# A nanobody against an HPr family phosphocarrier protein

A methionine on one of the target's helices lay in the middle of this site, with nanobody side chains gathered around it. The target was an HPr family phosphocarrier protein from Metabacillus. All structures and outcomes here are model predictions, and experiments might show different effects on binding.

Target sequence: MIKKQFKMKPNTGIARLSAMLVIVSSRFSSKIELEYQGHKVNLKNSAQSLMELMDLKLYPGCQFLITVHGVDAYEALHTINVHIREAQAVKNSKKLVLLENVKLSL

Starting nanobody: EVQLVESGGGLVQAGESLRLSCAASGSIGGEVVMGWYRQPPGKQREGVAAILRSGTPFYAESVKGRFAISKANAKNTVYLQMNSLRPEDTAVYYCKVRLRYPSYWGQGTQVTVSS

Here is the predicted structure of the unmutated complex.
């Protein structure tokens, strides 16, 4: 089991971030969970995960924890970290759309 | 303020189809996720399908391949096409719209699938 804390940057799109987390998490076999203020969301439940993430009321400057457990846990957490950093940059709106398209192609 | 009105529920036989609609009144802008929850008898509400503004859909594993979510942006309307219905799909179906902070729920529409 491995985990990393992340900080939500200003002007981060909540729906965009949430969708990316769910899409990226679906690519790995590990259990992946987000925790915020004592609330835990399983990121492997597709539509439910997305809606629960949106209900967490994350705000710019908050911190959340991602916990990963499984055989591909290191690859999963590394990939999540890269995508969170990219999704929080102002210029990364096109990358989120591309990520969604790649998943739909698979 | 947003109001959601669901329609399209009803009683059907197993194997049949229904199409649910959820029309949103009021202003919807910015980051939005639209979707469907359902509450089976005696169970907790569970997420069924969601769709991003981009049109990217998400589905619960139990409905993949049978249900299809879509939207008509010009009408502020989201649809759930439910094919190959099973008795276990019996539930009250709720539309939900999640804006940045406020979430809005519809009143619910009953779907009953008899065997």
């Amino acid at each position: 089991m491995i985990k990393k804390q992340f900080k939500m940057k200003p002007n981060t799109g909540i729906a965009r971030l949430s969708a990316m987390l769910v899409i990226v998490s679906s690519r790995f076999s590990s259990k992946i969970e987000l925790e915020y203020q004592g609330h835990k969301v399983n990121l492997k439940n597709s539509a439910q995960s997305l809606m629960e993430l949106m209900d967490l009321k994350l705000y710019p400057g908050c911190q959340f924890l991602i916990t990963v457990h499984g055989v591909d846990a290191y690859e999963a957490l590394h990939t999540i970290n890269v995508h969170i950093r990219e999704a929080q940059a102002v210029k990364n709106s096109k990358k989120l759309v591309l990520l969604e398209n790649v998943k739909l192609s698979l | 303020e947003v109001q959601l009105v669901e329609s399209g529920g009803g009683l059907v036989q197993a194997g049949e189809s229904l199409r649910l609609s959820c029309a949103a009144s009021g202003s919807i802008g910015g980051e939005v996720v639209m979707g469907w929850y359902r509450q089976p008898p005696g169970k907790q509400r569970e997420g069924v399908a969601a769709i991003l503004r981009s049109g990217t859909p998400f589905y619960a594993e139990s409905v993949k391949g049978r249900f299809a979510i879509s939207k008509a942006n010009a009408k502020n309307t989201v649809y759930l096409q439910m094919n190959s219905l099973r008795p276990e799909d019996t539930a009250v179906y709720y539309c939900k719209v999640r804006l940045r902070y406020p979430s809005y729920w519809g009143q619910g529409t009953q779907v009953t699938v008899s065997s």

Numbering runs sequentially along each chain and follows no antibody scheme.

That methionine, Met51, was contacted by the binder's Val33, Tyr37, Ala50 and Lys96. Nearby, binder Phe58 rested on a hydrophobic patch formed by the target's Ala19, Val22, Ile23, Ala47 and Leu50. Target Asp55 formed salt bridges with the binder's Lys96 and Arg98 and a hydrogen bond with its Ser103. Each step modified the current lead, the best design up to that point, and was compared with it.

## 1. Thr56→Leu

With Thr56→Leu in CDR2, computed binding went up. The threonine had made no steady contact, whereas leucine grazed the target's Ile23 and Glu100. It may have extended the hydrophobic contact slightly. Although binder Ser103 lost its hydrogen bond to target Asp55, this design became the current lead.

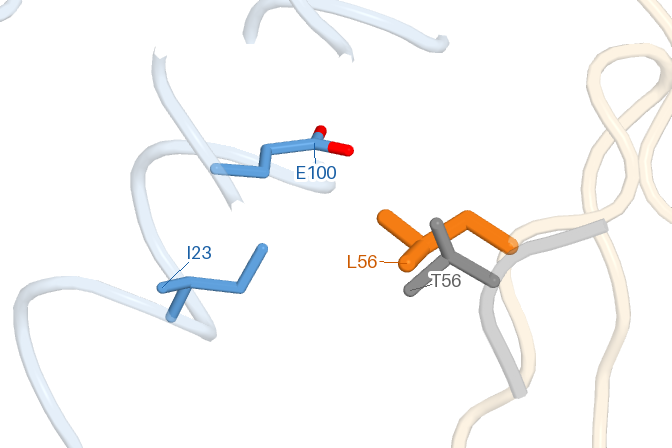
Thr56→Leu near target Ile23 and Glu100, with the old side chain gray, the new one orange and target residues blue. Only one of the repeated predictions is pictured each time, with dashes for its possible hydrogen bonds; some don't hold up in repeat predictions, and the text doesn't count them.

## 2. Ser54→Thr + Tyr101→Met

Ser54→Thr + Tyr101→Met left the ranking about the same. In CDR2, threonine brushed target Leu104, where serine had no stable partner. In CDR3, methionine gave up the tyrosine's packing against target Lys57. Binder Glu31 also lost contact with target Ile14. These changes may have offset one another or mattered little, and neither substitution was kept.

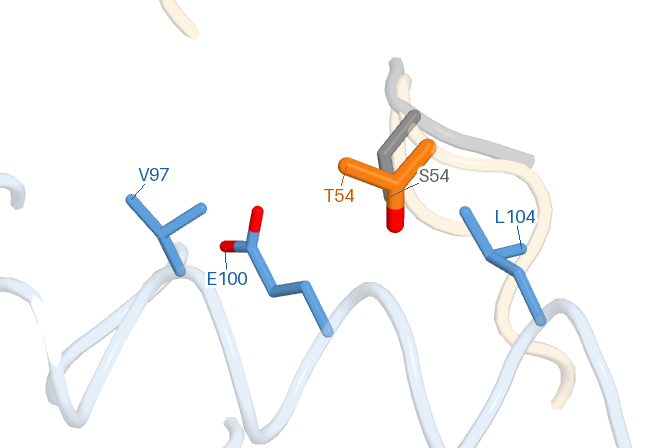
Ser54→Thr with target Val97, Glu100 and Leu104.

## 3. Leu99→Gly

Leu99→Gly in CDR3 ranked higher and was carried forward. Neither residue touched the target consistently, and binder Tyr101 stopped packing on target Lys57, so the contacts did not explain the gain. Glycine allows backbone angles that leucine disfavors, which might have suited the loop.

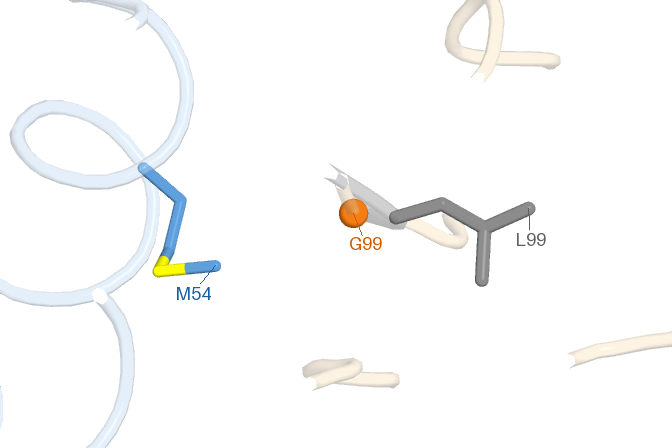
Leu99→Gly with target Met54.

## 4. Arg100→Val + Pro102→Ala

Computed binding rose with Arg100→Val + Pro102→Ala, and both joined the current lead. Neither CDR3 position had a steady target contact before or after. Elsewhere, binder Val32 gained packing on target Met54 and binder Ser103 recovered its bond to Asp55, while binder Glu31 lost its backbone hydrogen bonds to target Ile14 and Ala15. Removing a charge and a rigid proline may have let the loops resettle, though neither substitution was tested alone.

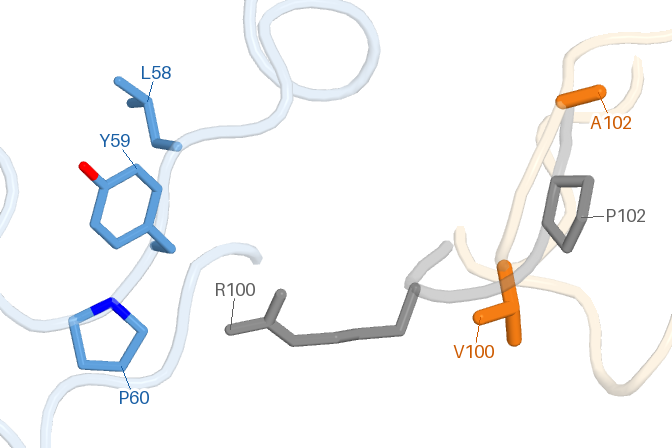
Arg100→Val + Pro102→Ala with target Leu58, Tyr59 and Pro60.

## 5. Val33→Ile + Tyr59→Ala

The pair Val33→Ile + Tyr59→Ala ranked far lower and was dropped. In CDR1, isoleucine kept the valine's contact with target Met54 and added Leu50. In CDR2, alanine preserved the backbone hydrogen bond to target Ser46. The contacts thus offered no explanation. Crowding by isoleucine and lost support from the tyrosine ring were both possible.

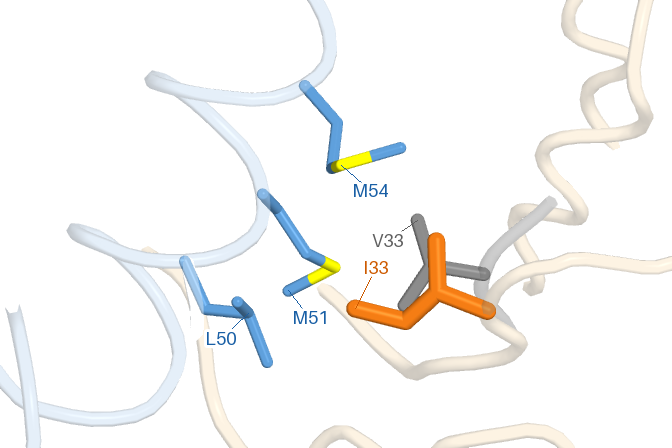
Val33→Ile with target Leu50, Met51 and Met54.

## 6. Ser103→Asn

Ser103→Asn in CDR3 made no real difference to computed binding. Asparagine hydrogen-bonded to target Asp55 just as serine had, so one neutral donor apparently served as well as the other. Serine stayed.

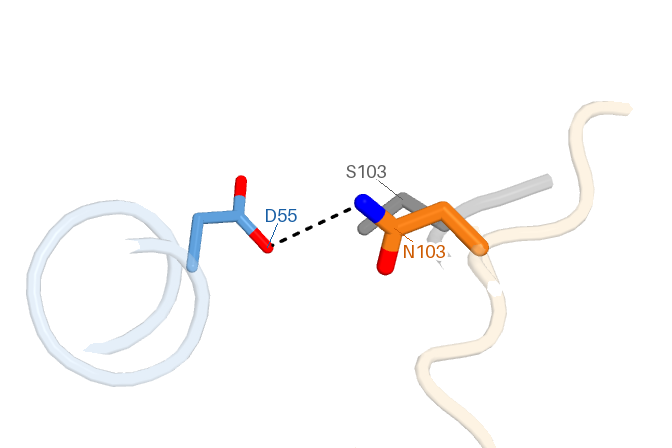
Ser103→Asn with target Asp55.

## 7. Phe58→Tyr

Phe58→Tyr in CDR2 sent computed binding sharply down and was rejected. The ring still lay against the target's Val22, Ile23, Ala47 and Leu50 but lost Ala19, while binder Lys96 gained packing on target Met51. Tyrosine adds only a hydroxyl, which suggested that this greasy patch had little room or no good partner for a polar tip.

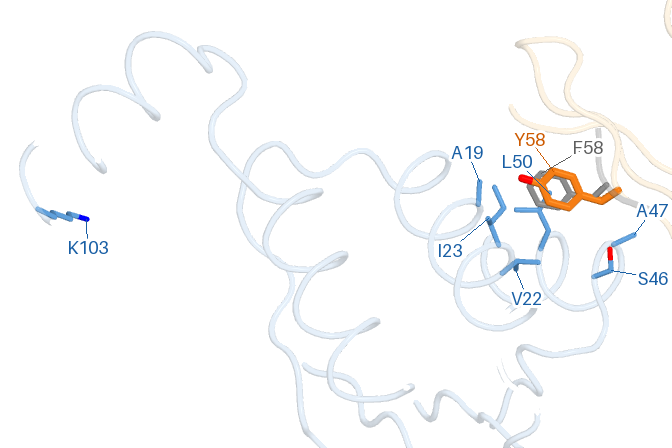
Phe58→Tyr among target Ala19, Val22, Ile23, Ala47 and Leu50.

## 8. Ala50→Tyr

Ala50→Tyr in CDR2 ranked far below the current lead and was discarded. Alanine had fitted against the target's Ala47 and Met51. Tyrosine instead met Met51 and Met54, and the nanobody adopted a different pose. A space suited to a methyl group probably could not hold an aromatic ring.

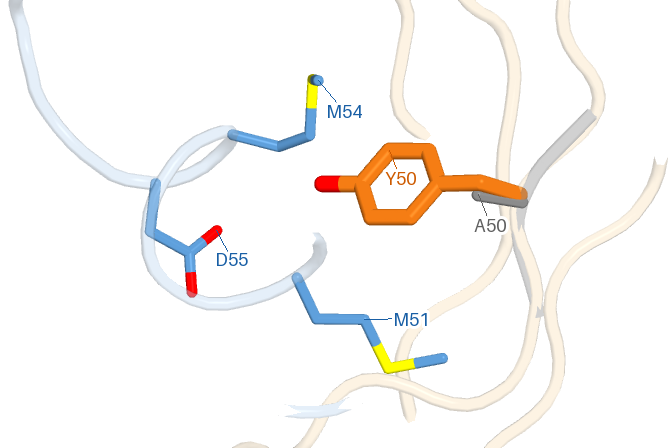
Ala50→Tyr with target Met51, Met54 and Asp55, the old binder laid onto the new pose.

## 9. Gly35→Trp + Tyr59→Ile

After Gly35→Trp + Tyr59→Ile, computed binding fell steeply, and neither was kept. The CDR1 glycine had lightly touched target Met51, and the tyrosine's backbone had bonded to target Ser46. The variant could not be placed reliably, leaving its contacts unknown. Tryptophan may have collided with the helix, but the change at binder position 59 could also have contributed.

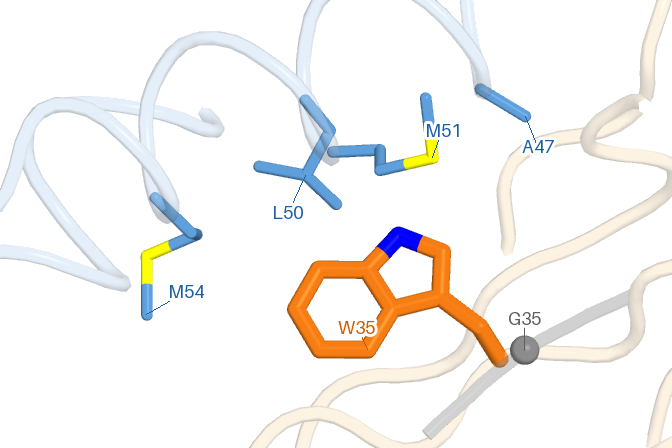
Gly35→Trp with target Ala47, Leu50, Met51 and Met54.

## 10. Leu52→Ser

Leu52→Ser in CDR2 ranked much lower, so leucine remained. It had packed against target Leu50, and the short, polar serine made no lasting contact. Binder Val33 picked up Leu50 and binder Glu31 regained a hydrogen bond to target Ala15, but these apparently did not replace the leucine's hydrophobic cover.

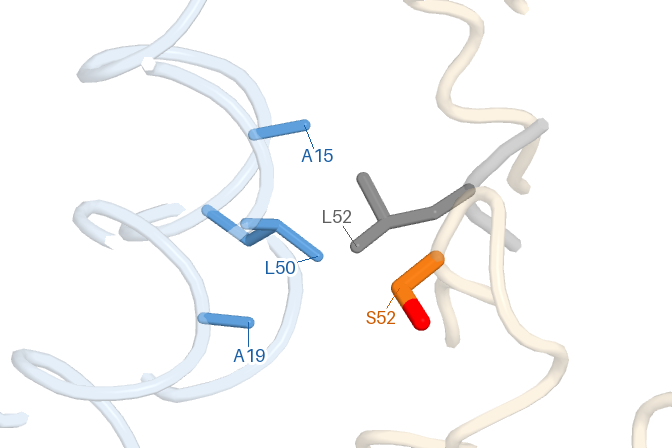
Leu52→Ser with target Ala15, Ala19 and Leu50.

## 11. Leu52→Ala

Computed binding went down with Leu52→Ala, which was also set aside. Alanine likewise fell short of target Leu50, and binder Val33 again made that contact. The loss was milder than with serine, suggesting that both nonpolar character and side-chain reach mattered here.

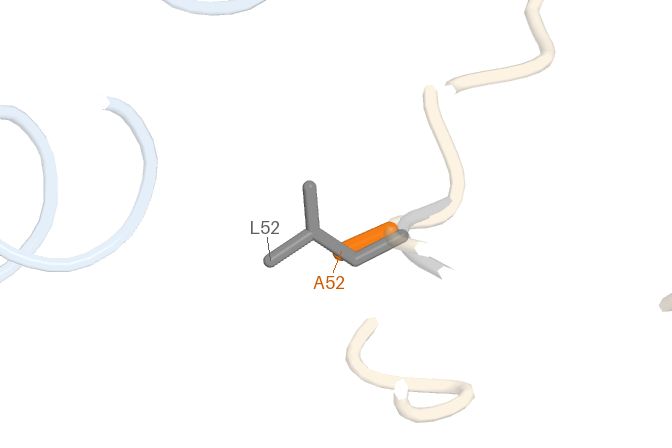
Leu52→Ala, the old binder laid onto the new pose, with no target residue near enough to draw.

## 12. Tyr59→Gly + Ser103→Asp

Tyr59→Gly + Ser103→Asp dropped far down the ranking and went no further. The original residues had hydrogen-bonded to the target's Ser46 and Asp55, respectively, and no trustworthy pose emerged for the variant. Aspartate could have repelled Asp55, and glycine could have loosened the backbone facing Ser46, but the effects were not separated.

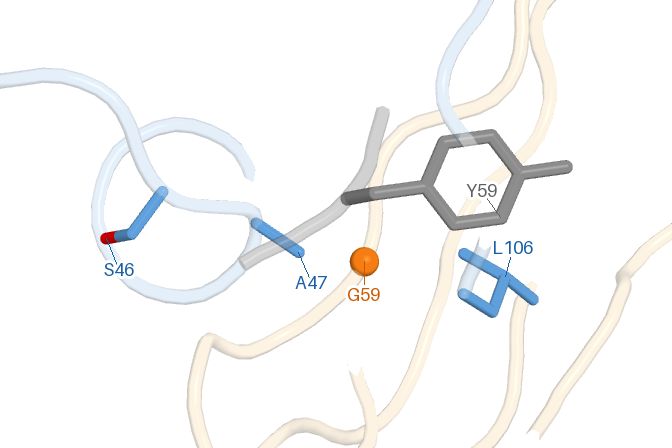
Tyr59→Gly with target Ser46, Ala47 and Leu106.

## 13. Leu52→Arg + Phe58→His

Leu52→Arg + Phe58→His caused a large fall in computed binding and was not adopted. Both original CDR2 residues had packed on target Leu50, with phenylalanine covering the wider patch too. The variant's pose was too uncertain to assign contacts. Charged and polar groups probably matched this hydrophobic surface poorly.

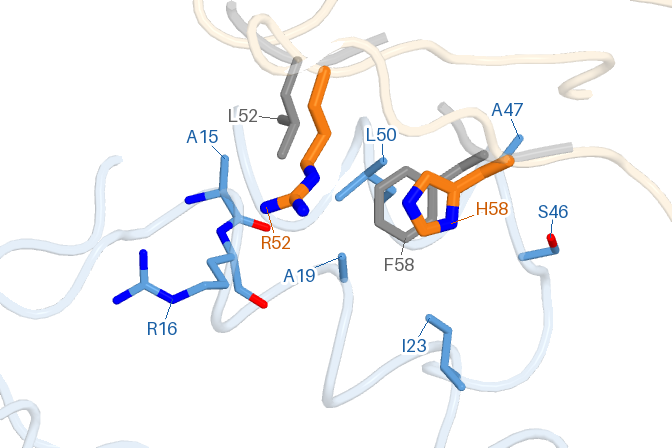
Leu52→Arg + Phe58→His with target Ala15, Arg16, Ala19, Ile23, Ala47 and Leu50.

## 14. Val33→Tyr + Ala50→Arg

With Val33→Tyr + Ala50→Arg, the design ranked far lower, and the current lead stood. Valine had contacted target Met54, and alanine target Ala47 and Met51. No dependable pose was found with the replacements. Both were much larger and may have overfilled the space against the helix, with arginine also bringing charge to a nonpolar spot.

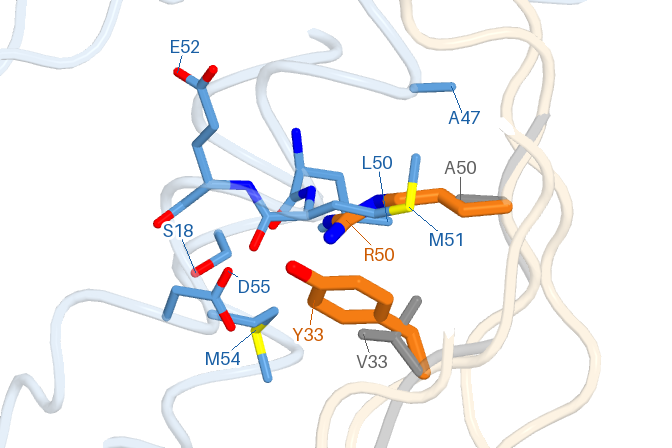
Val33→Tyr + Ala50→Arg near target Ala47, Leu50, Met51 and Met54, the variant laid onto the earlier design's pose.

## 15. Phe58→Ile

Phe58→Ile lowered computed binding and was not retained. Isoleucine kept the target's Ala19 and Ala47 and added Ser46, but lost Val22, Ile23 and Leu50. Hydrophobicity alone seemed insufficient without the ring's breadth. Still, the smaller side chain cost less than tyrosine had, consistent with a patch that tolerated incomplete filling better than a hydroxyl.

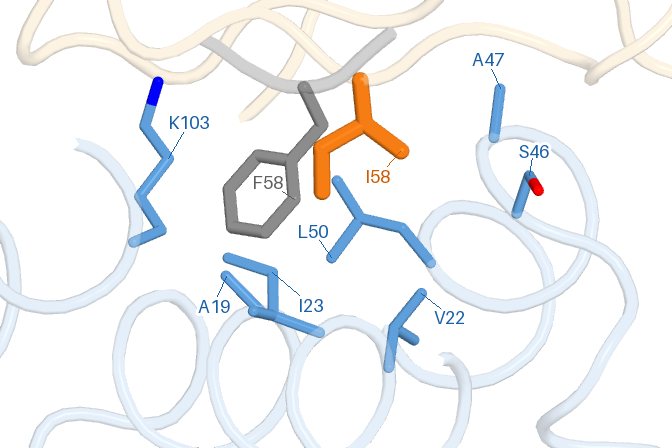
Phe58→Ile among target Ala19, Val22, Ile23, Ser46, Ala47 and Leu50.

## 16. Gly35→Leu + Ser103→Tyr

Gly35→Leu + Ser103→Tyr ranked far lower and was abandoned. Leucine packed on the target's Met51 and Met54, where glycine had only skimmed Met51. Tyrosine traded the hydrogen bond to target Asp55 for glancing contacts around it. The pose shifted, and the binder's framework residues Tyr37 and Gly47 lost their hold on target Gln48. Bulk at either position may have levered the nanobody out of place.

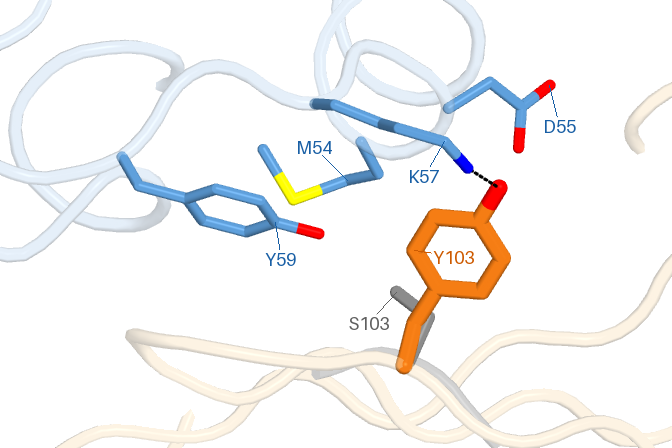
Ser103→Tyr with target Met54, Asp55, Lys57 and Tyr59, the old binder laid onto the new pose.

## 17. Arg98→Ala + Ser103→Ala

Computed binding went up with Arg98→Ala + Ser103→Ala in CDR3, and both were kept. Ala98 packed on target Met54 in place of the arginine's salt bridge to Asp55, and Ala103 only brushed Asp55, without the serine's hydrogen bond. Binder Glu31 regained contact with target Gly13 and Ile14, while binder Val32 left Met54. Smaller side chains may have allowed a closer fit, with binder Lys96 still pairing with Asp55, but neither alanine could be credited individually.

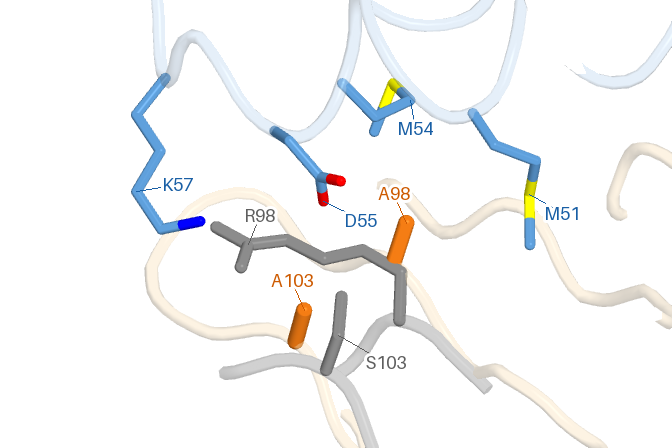
Arg98→Ala + Ser103→Ala with target Met51, Met54, Asp55 and Lys57.

## The resulting design and what the target favors

The best design carried Thr56→Leu + Arg98→Ala + Leu99→Gly + Arg100→Val + Pro102→Ala + Ser103→Ala. It ranked far higher than the start, and its interface was predicted with confidence.

Final nanobody: EVQLVESGGGLVQAGESLRLSCAASGSIGGEVVMGWYRQPPGKQREGVAAILRSGLPFYAESVKGRFAISKANAKNTVYLQMNSLRPEDTAVYYCKVAGVYAAYWGQGTQVTVSS

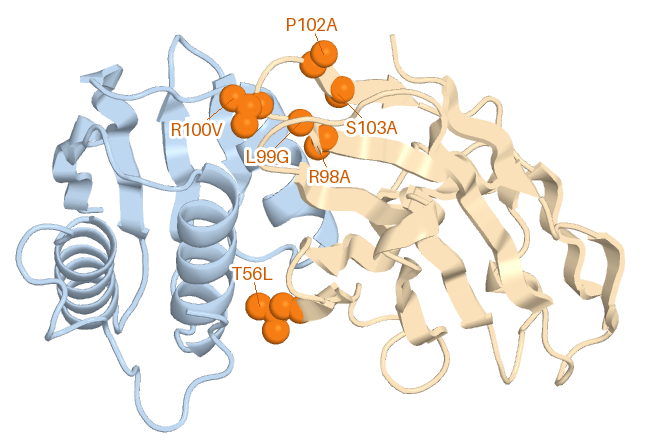
The final complex, with the target pale blue, the binder pale orange and side chains that differ from the start as orange spheres.

The predictions favored a close, nonpolar fit against the target's helices. Binder Phe58 suited the patch around target Ala19, Val22, Ile23, Ala47 and Leu50 better than tyrosine or isoleucine. Leucine was preferred at binder position 56, and also at 52, although Leu52 was not among the final design's main contacts. Facing target Met51 and Met54, the binder's Val33, Gly35 and Ala50 stayed small. Every variant enlarging them ranked far lower, though only position 50 was tested alone.

The polar anchors in the final model were binder Lys96 to target Asp55, binder Glu31 to the backbone of target Ile14 and Ala15, and the backbones of binder Gly47 and Tyr59 to target Gln48 and Ser46. Binder Tyr37 packed on target Gln48 and Met51. Of these binder residues only Tyr59 was varied, always alongside another substitution and always with a large predicted loss.

Overall, the predictions favored keeping those anchors and using small side chains in CDR3, where extra polar bonds to target Asp55 appeared dispensable. They argued against polar groups on the hydrophobic patch, bulk against target Met51 and, more tentatively, acidic or large residues beside target Asp55.